Student: The target is a bacterial HEPN domain-containing protein: MSENLEKVLQGCFHSKNGRPNLQVVLSNTKNVKQHIDKAHGNLRAMKLMYENDLFDWTVICGYYAMYHAVLAALYKIGIRATAHYCAIAAFKEFYVKRGRVEPKYAIYIKRAKQLEQKYAEFLDKAQENRVIEQYGVEVVTNDDAGWIIEDAKDFVLKIEEVLAE

The starting nanobody is: EVQLVESGGGLVQAGGSLRLSCAASGFTFSSYDNTWYRQAPGKEREWVAAIFRNGRTNYADSVKGRFTISRDNSKNTVYLQMNSLKPEDTAVYYCNVLVLKPGSYAKFYWGQGTQVTVSS

Backbone model:
Amino acid sequence: MSENLEKVLQGCFHSKNGRPNLQVVLSNTKNVKQHIDKAHGNLRAMKLMYENDLFDWTVICGYYAMYHAVLAALYKIGIRATAHYCAIAAFKEFYVKRGRVEPKYAIYIKRAKQLEQKYAEFLDKAQENRVIEQYGVEVVTNDDAGWIIEDAKDFVLKIEEVLAE
Amino acid sequence: EVQLVESGGGLVQAGGSLRLSCAASGFTFSSYDNTWYRQAPGKEREWVAAIFRNGRTNYADSVKGRFTISRDNSKNTVYLQMNSLKPEDTAVYYCNVLVLKPGSYAKFYWGQGTQVTVSS
């Protein structure tokens, strides 16, 4: 196992303030179902946003569809996650590196998070500068949004398949 | 307190078989997912096989059909039966368990490894 992933997870399970970002809990099928329902809600919103040329929102919905699927998968094995980077690290370790899902699914959510973060950084700069129109603002293209749709749909379906086992 | 001890490695000719064992103390294997990894010289450690808490198994494509993972609860031991061995299977084999205890935090446990050498 990579030392970097193990160190990240150790930090996620140990918080200085007694609020760890990863906690071992009793598995609860209600929480699993709630997060799967949220994943599907985000897939539906993603499609609606794409159909209306709202490509920034398409990426956000696509990412959150995958993120909620990750939270469901973690709850299935008794892990509660409250920070995105910790949830993704736990998914990589407990699902991908342990052979529960294929490595491509780690790539899917990483790529989606990078696009979502790019949009968030753009908003922070626009707020600081207050001059969005002067810089040109095409942050997310139709092509970028198209790839997220395929990734998010495959991701959520795969997680549901694994959870049914 | 928790310990994993691998055994069963050795030198074997191509086409031969070996059975690796991972004996645990300080916890019960049947309550956790159990995983075999291997590391060849100069390569990164790679996942080989897993037996999950519910008894389901999965295998890396390179070993599927040749290796079988199993668990004997009475001996608190996980096995890796390796058949039709190839020189490419030469590596140190490690067993691993991730212990998830409610009200606690996750702990990673690794054995020391057992050498498997397959001669052509």

Tutor: All structures and binding effects here come from computational predictions, not measurements.

Student: Numbering each chain sequentially, what does L98G do in the binder's CDR3?

Tutor: The starting design has no reliable pose, so L98's partners are unknown. The mutant ranks worse. It cannot be placed either, so contacts offer no explanation.

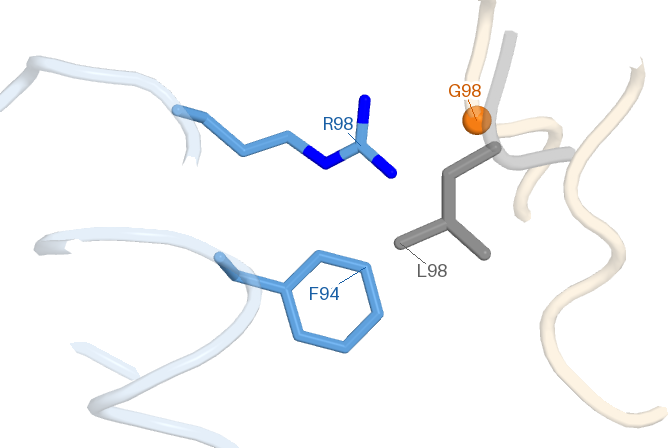
L98G near target F94 and R98, with the old side chain gray, the new residue orange and the target's residues blue. Throughout, dashed lines are the polar contacts of just the one model drawn; only those that persist from model to model count as bonds in the text.

Student: What about T35R in CDR1 with N54R in CDR2?

Tutor: Neither original residue has known contacts. The pair gives a poorer predicted binder, still without a settled pose.

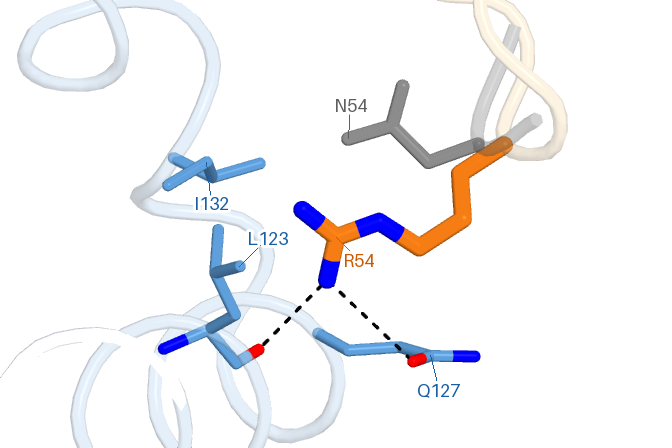
N54R near target L123, Q127 and I132, with the old binder laid onto the new pose.

Student: And F52L in CDR2?

Tutor: F52's partners are also unknown. Trading its ring for leucine ranks worse, and the placement stays uncertain.

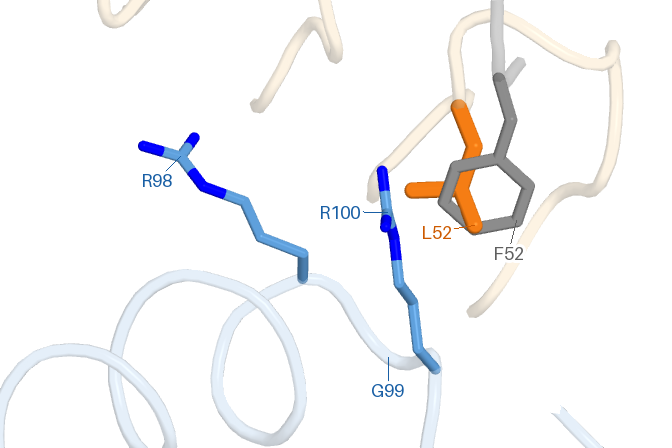
F52L near target R98, G99 and R100.

Student: How does R56K in CDR2 fare?

Tutor: R56 has no assignable partner. Although lysine keeps the charge, the mutant is predicted to bind worse, with no trustworthy pose to show why.

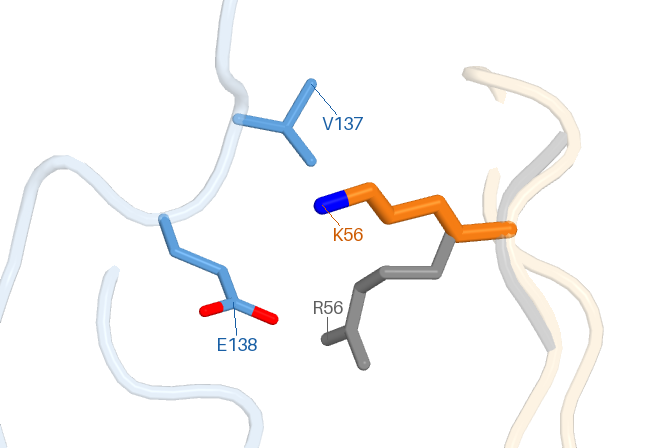
R56K near target V137 and E138, with the old binder laid onto the new pose.

Student: What about T35D, A50V, L100H and A106L, spanning all three CDRs?

Tutor: Again, the original contacts are unknown. The set is predicted to be damaging and leaves the pose unresolved. The starting design remains the reference, our best so far.

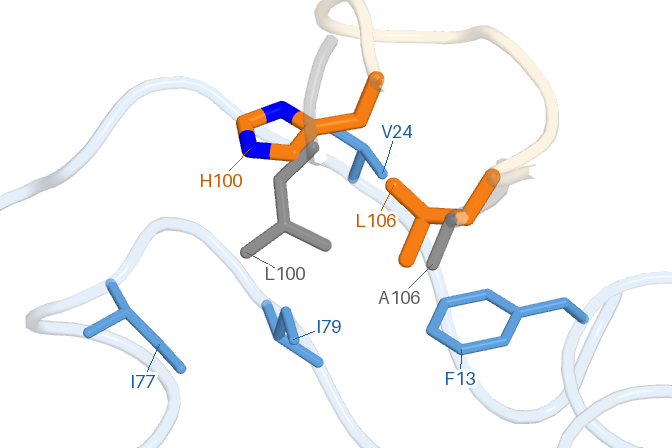
A106L and L100H near target F13, V24, I77 and I79.

Student: And S104T with Y105S in CDR3?

Tutor: Neither old residue can be placed against the target. This mutant ranks better and becomes the reference. It has a credible pose, where S105 rests against target F13 and T104 grazes target V24. A smaller residue at 105 may let the loop approach this hydrophobic patch, though either mutation could be responsible.

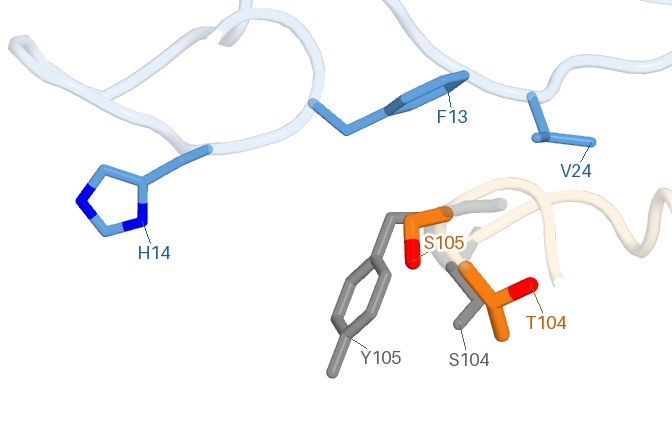
Y105S and S104T near target F13, H14 and V24.

Student: From there, what do F52W, R56K, P102L and S105R do?

Tutor: In CDR2, F52 lies against target R100, and R56 brushes target R100 and E165. In CDR3, P102 meets target V25 and L26, and S105 meets target F13. The mutant is a far poorer predicted binder and loses its defined pose. Bulky tryptophan or arginine may crowd the interface, but neither is tested alone.

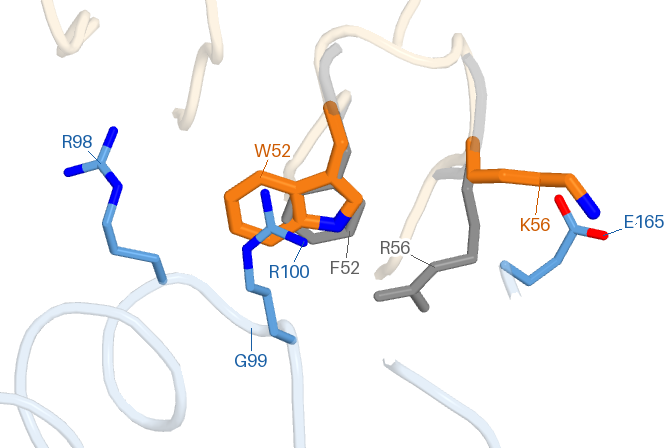
F52W and R56K laid onto the reference pose, near target R98, G99, R100 and E165.

Student: Suppose F52L comes with the reversion T104S?

Tutor: F52 leans on target R100, while T104 only just reaches target V24. The mutant ranks far worse and has no dependable pose. Threonine's branching may help shape CDR3, though losing the ring at 52 could also matter.

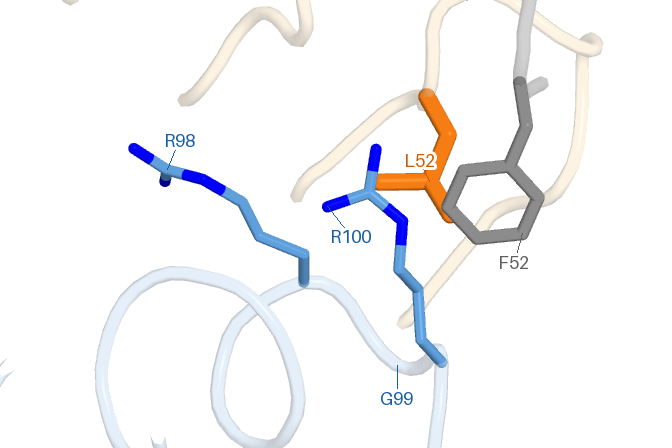
F52L beside target R98, G99 and R100.

Student: What does L98V do?

Tutor: Binder L98 sits against target F94 and R98. Valine is predicted to stabilize the complex, making this the reference. It keeps both partners, and binder L100 now reaches F94. Binder A106 leaves F94, and binder T35 loses its hydrogen bond to target R98. A shorter hydrophobic side chain perhaps lets CDR3 settle better around F94.

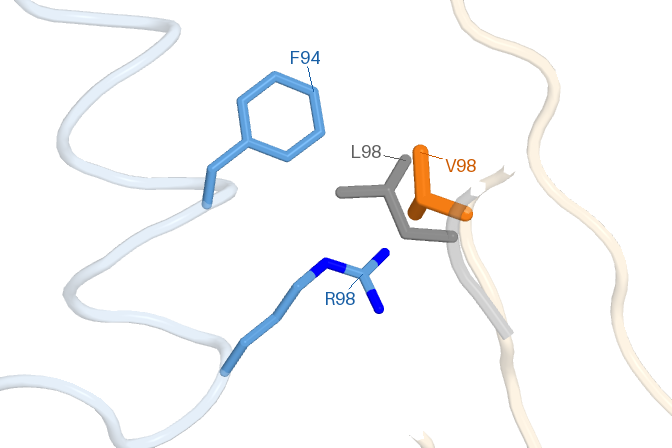
L98V beside target F94 and R98.

Student: And D33P in CDR1 with S105P?

Tutor: D33 forms a salt bridge with target R100, and S105 contacts target F13. The pair is predicted to be highly damaging, and no reliable pose survives. Proline removes the charge at 33 and restricts both backbones, either of which could explain this.

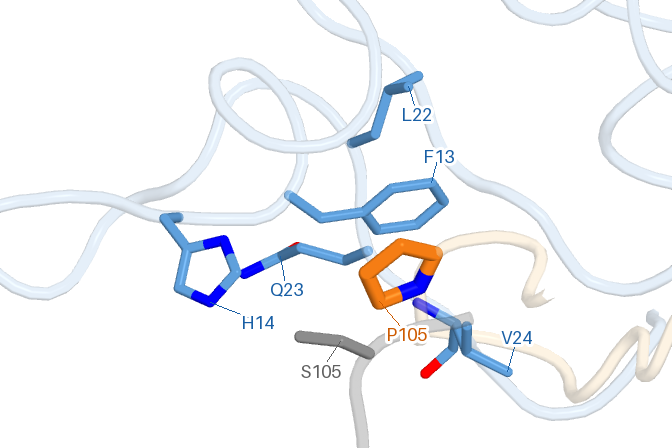
S105P laid onto the reference pose, near target F13, H14 and V24.

Student: What happens with F52L, R56K and T57A in CDR2, plus P102I?

Tutor: F52 contacts target R100, R56 forms a salt bridge with target E165, T57 has no steady partner, and P102 lies on target V25 and L26. The mutant is a better predicted binder and becomes the reference.

I102 now spans target V24, V25 and L26, L52 touches target R98 as well as R100, and K56 keeps the salt bridge. Binder D33 gains packing and a salt bridge with target R98. Binder W47 replaces Y37 in hydrogen bonding to the target's K97 backbone, while binder N58 loses its bond to the G99 backbone. Binder R53 no longer sits near the like-charged target R100.

Broader hydrophobic contact and better charge pairing probably help, but no single mutation earns the credit. F52L and R56K each rank worse alone in the starting design, so context seems to matter.

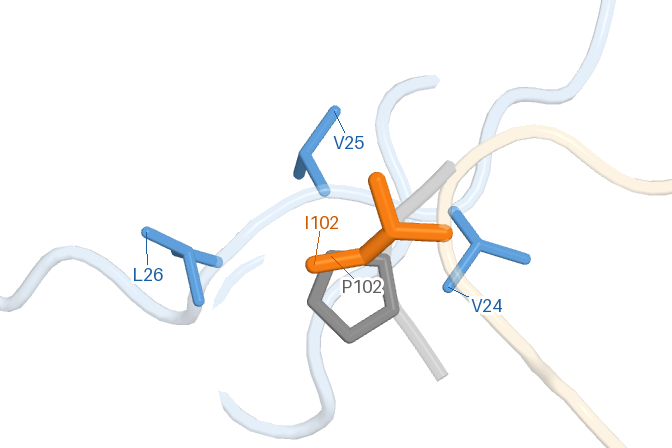
P102I beside target V24, V25 and L26.

Student: How about D33Q with I102F?

Tutor: D33 pairs with target R98 and R100, and I102 covers target V24 through L26. This mutant is predicted to bind far worse, and its placement becomes uncertain. Neutral glutamine cannot keep the salt bridges, and phenylalanine may fit poorly; either could be the cause.

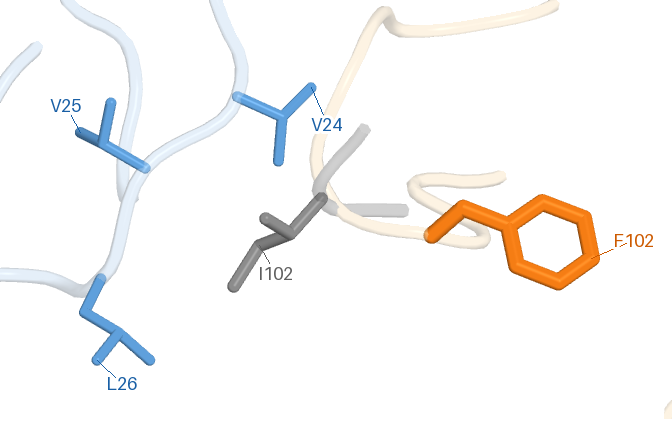
I102F laid onto the reference pose, near target V24, V25 and L26.

Student: And V99I with T104G in CDR3?

Tutor: V99 has no lasting target contact, and T104 skims target V24. The pair is predicted to be tolerated, ranking about the same, so the reference stays. G104 lightly touches target F13, Q23 and V24, binder G103 gains a backbone hydrogen bond with V24, and binder S105 gains packing against F13. Binder L100, I102 and F108 lose contact with target F13, V25 and Q10, respectively. Gains and losses may cancel.

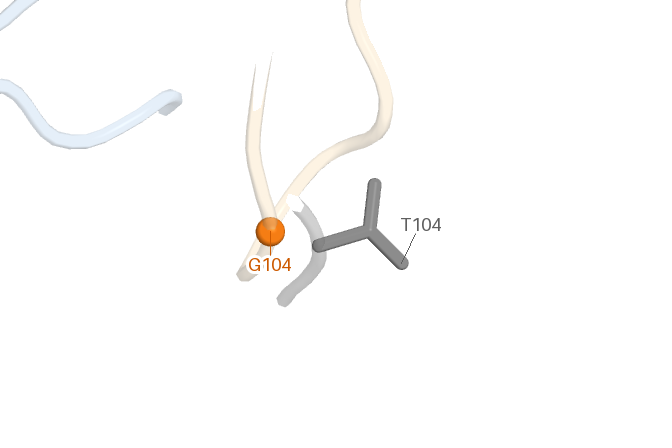
T104G, with no target residue close enough to draw.

Student: What does Y32W do in CDR1?

Tutor: Y32 has no consistent target partner. The ranking is essentially unchanged, and the mutation is not kept. W32 finds no partner either, which may explain this, although the binder's framework E44 now touches target M1.

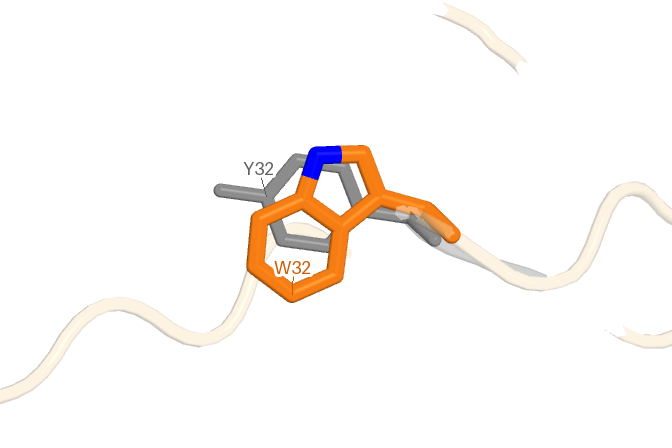
Y32W, with no target residue near enough to show.

Student: And V99I alone?

Tutor: V99 makes no regular contact with the target. The mutant ranks worse. I99 makes none either, while binder L100 gains target I79 and binder L52 loses target R98. The effect is probably indirect, and T104G may offset it in the double mutant.

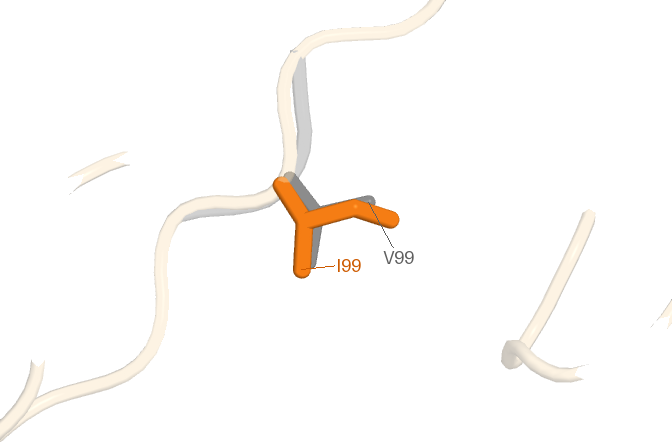
V99I, with no target residue within drawing range.

Student: What about N34L in CDR1?

Tutor: N34 has no steady target contact. Leucine is predicted to destabilize the complex. It finds no partner itself, and although binder L100 gains target I79, binder L52, L100 and F108 lose target R98, F13 and Q10, respectively. N34 may help position the contacting loops.

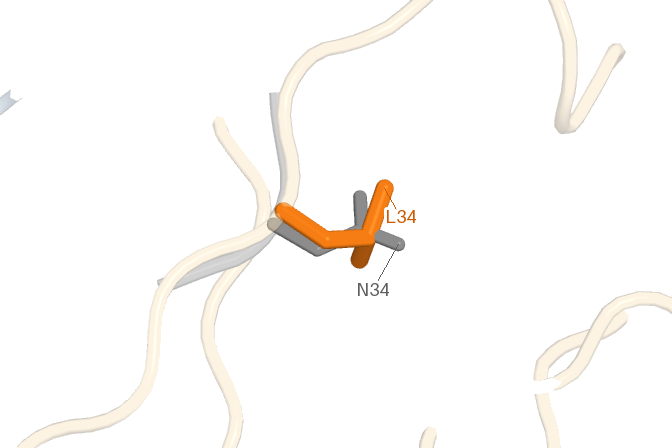
N34L, with no target residue close enough to appear.

Student: Which design is best overall?

Tutor: The one carrying F52L, R56K, T57A, L98V, P102I, S104T and Y105S. It ranks far better than the start, with a moderately confident predicted interface: EVQLVESGGGLVQAGGSLRLSCAASGFTFSSYDNTWYRQAPGKEREWVAAILRNGKANYADSVKGRFTISRDNSKNTVYLQMNSLKPEDTAVYYCNVVVLKIGTSAKFYWGQGTQVTVSS

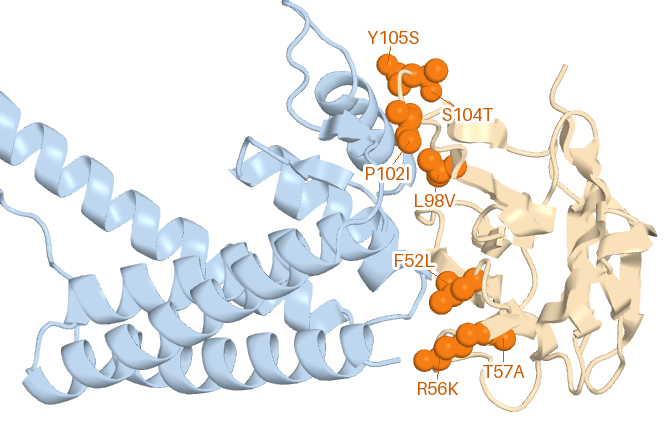
The final complex, with the target pale blue, the binder pale orange and side chains that differ from the start as orange spheres.

Student: So what does this target want from a binder?

Tutor: The predictions favor complementary charges beside hydrophobic packing. Acidic binder D33 pairs with target R98 and R100, and basic K56 with target E165. Binder W47, A50, L52 and N58 pack along target K97 through R100, with W47 and N58 hydrogen bonding to its backbone.

In CDR3, they favor aliphatic side chains: V98 on target F94, L100 on target F13, V24 and F94, and I102 across target V24 through L26. Small binder residues suit target F13, where S105 bonds to the backbone and A106 packs. Aromatic binder F108 covers target E6, L9 and Q10, and framework W110 hydrogen bonds to E6.

They disfavor N34L and V99I alone, though neither position steadily touches the target. Removing the charge at binder 33, or placing phenylalanine at 102 or arginine or proline at 105, also looks risky, but that evidence comes only from combined mutations.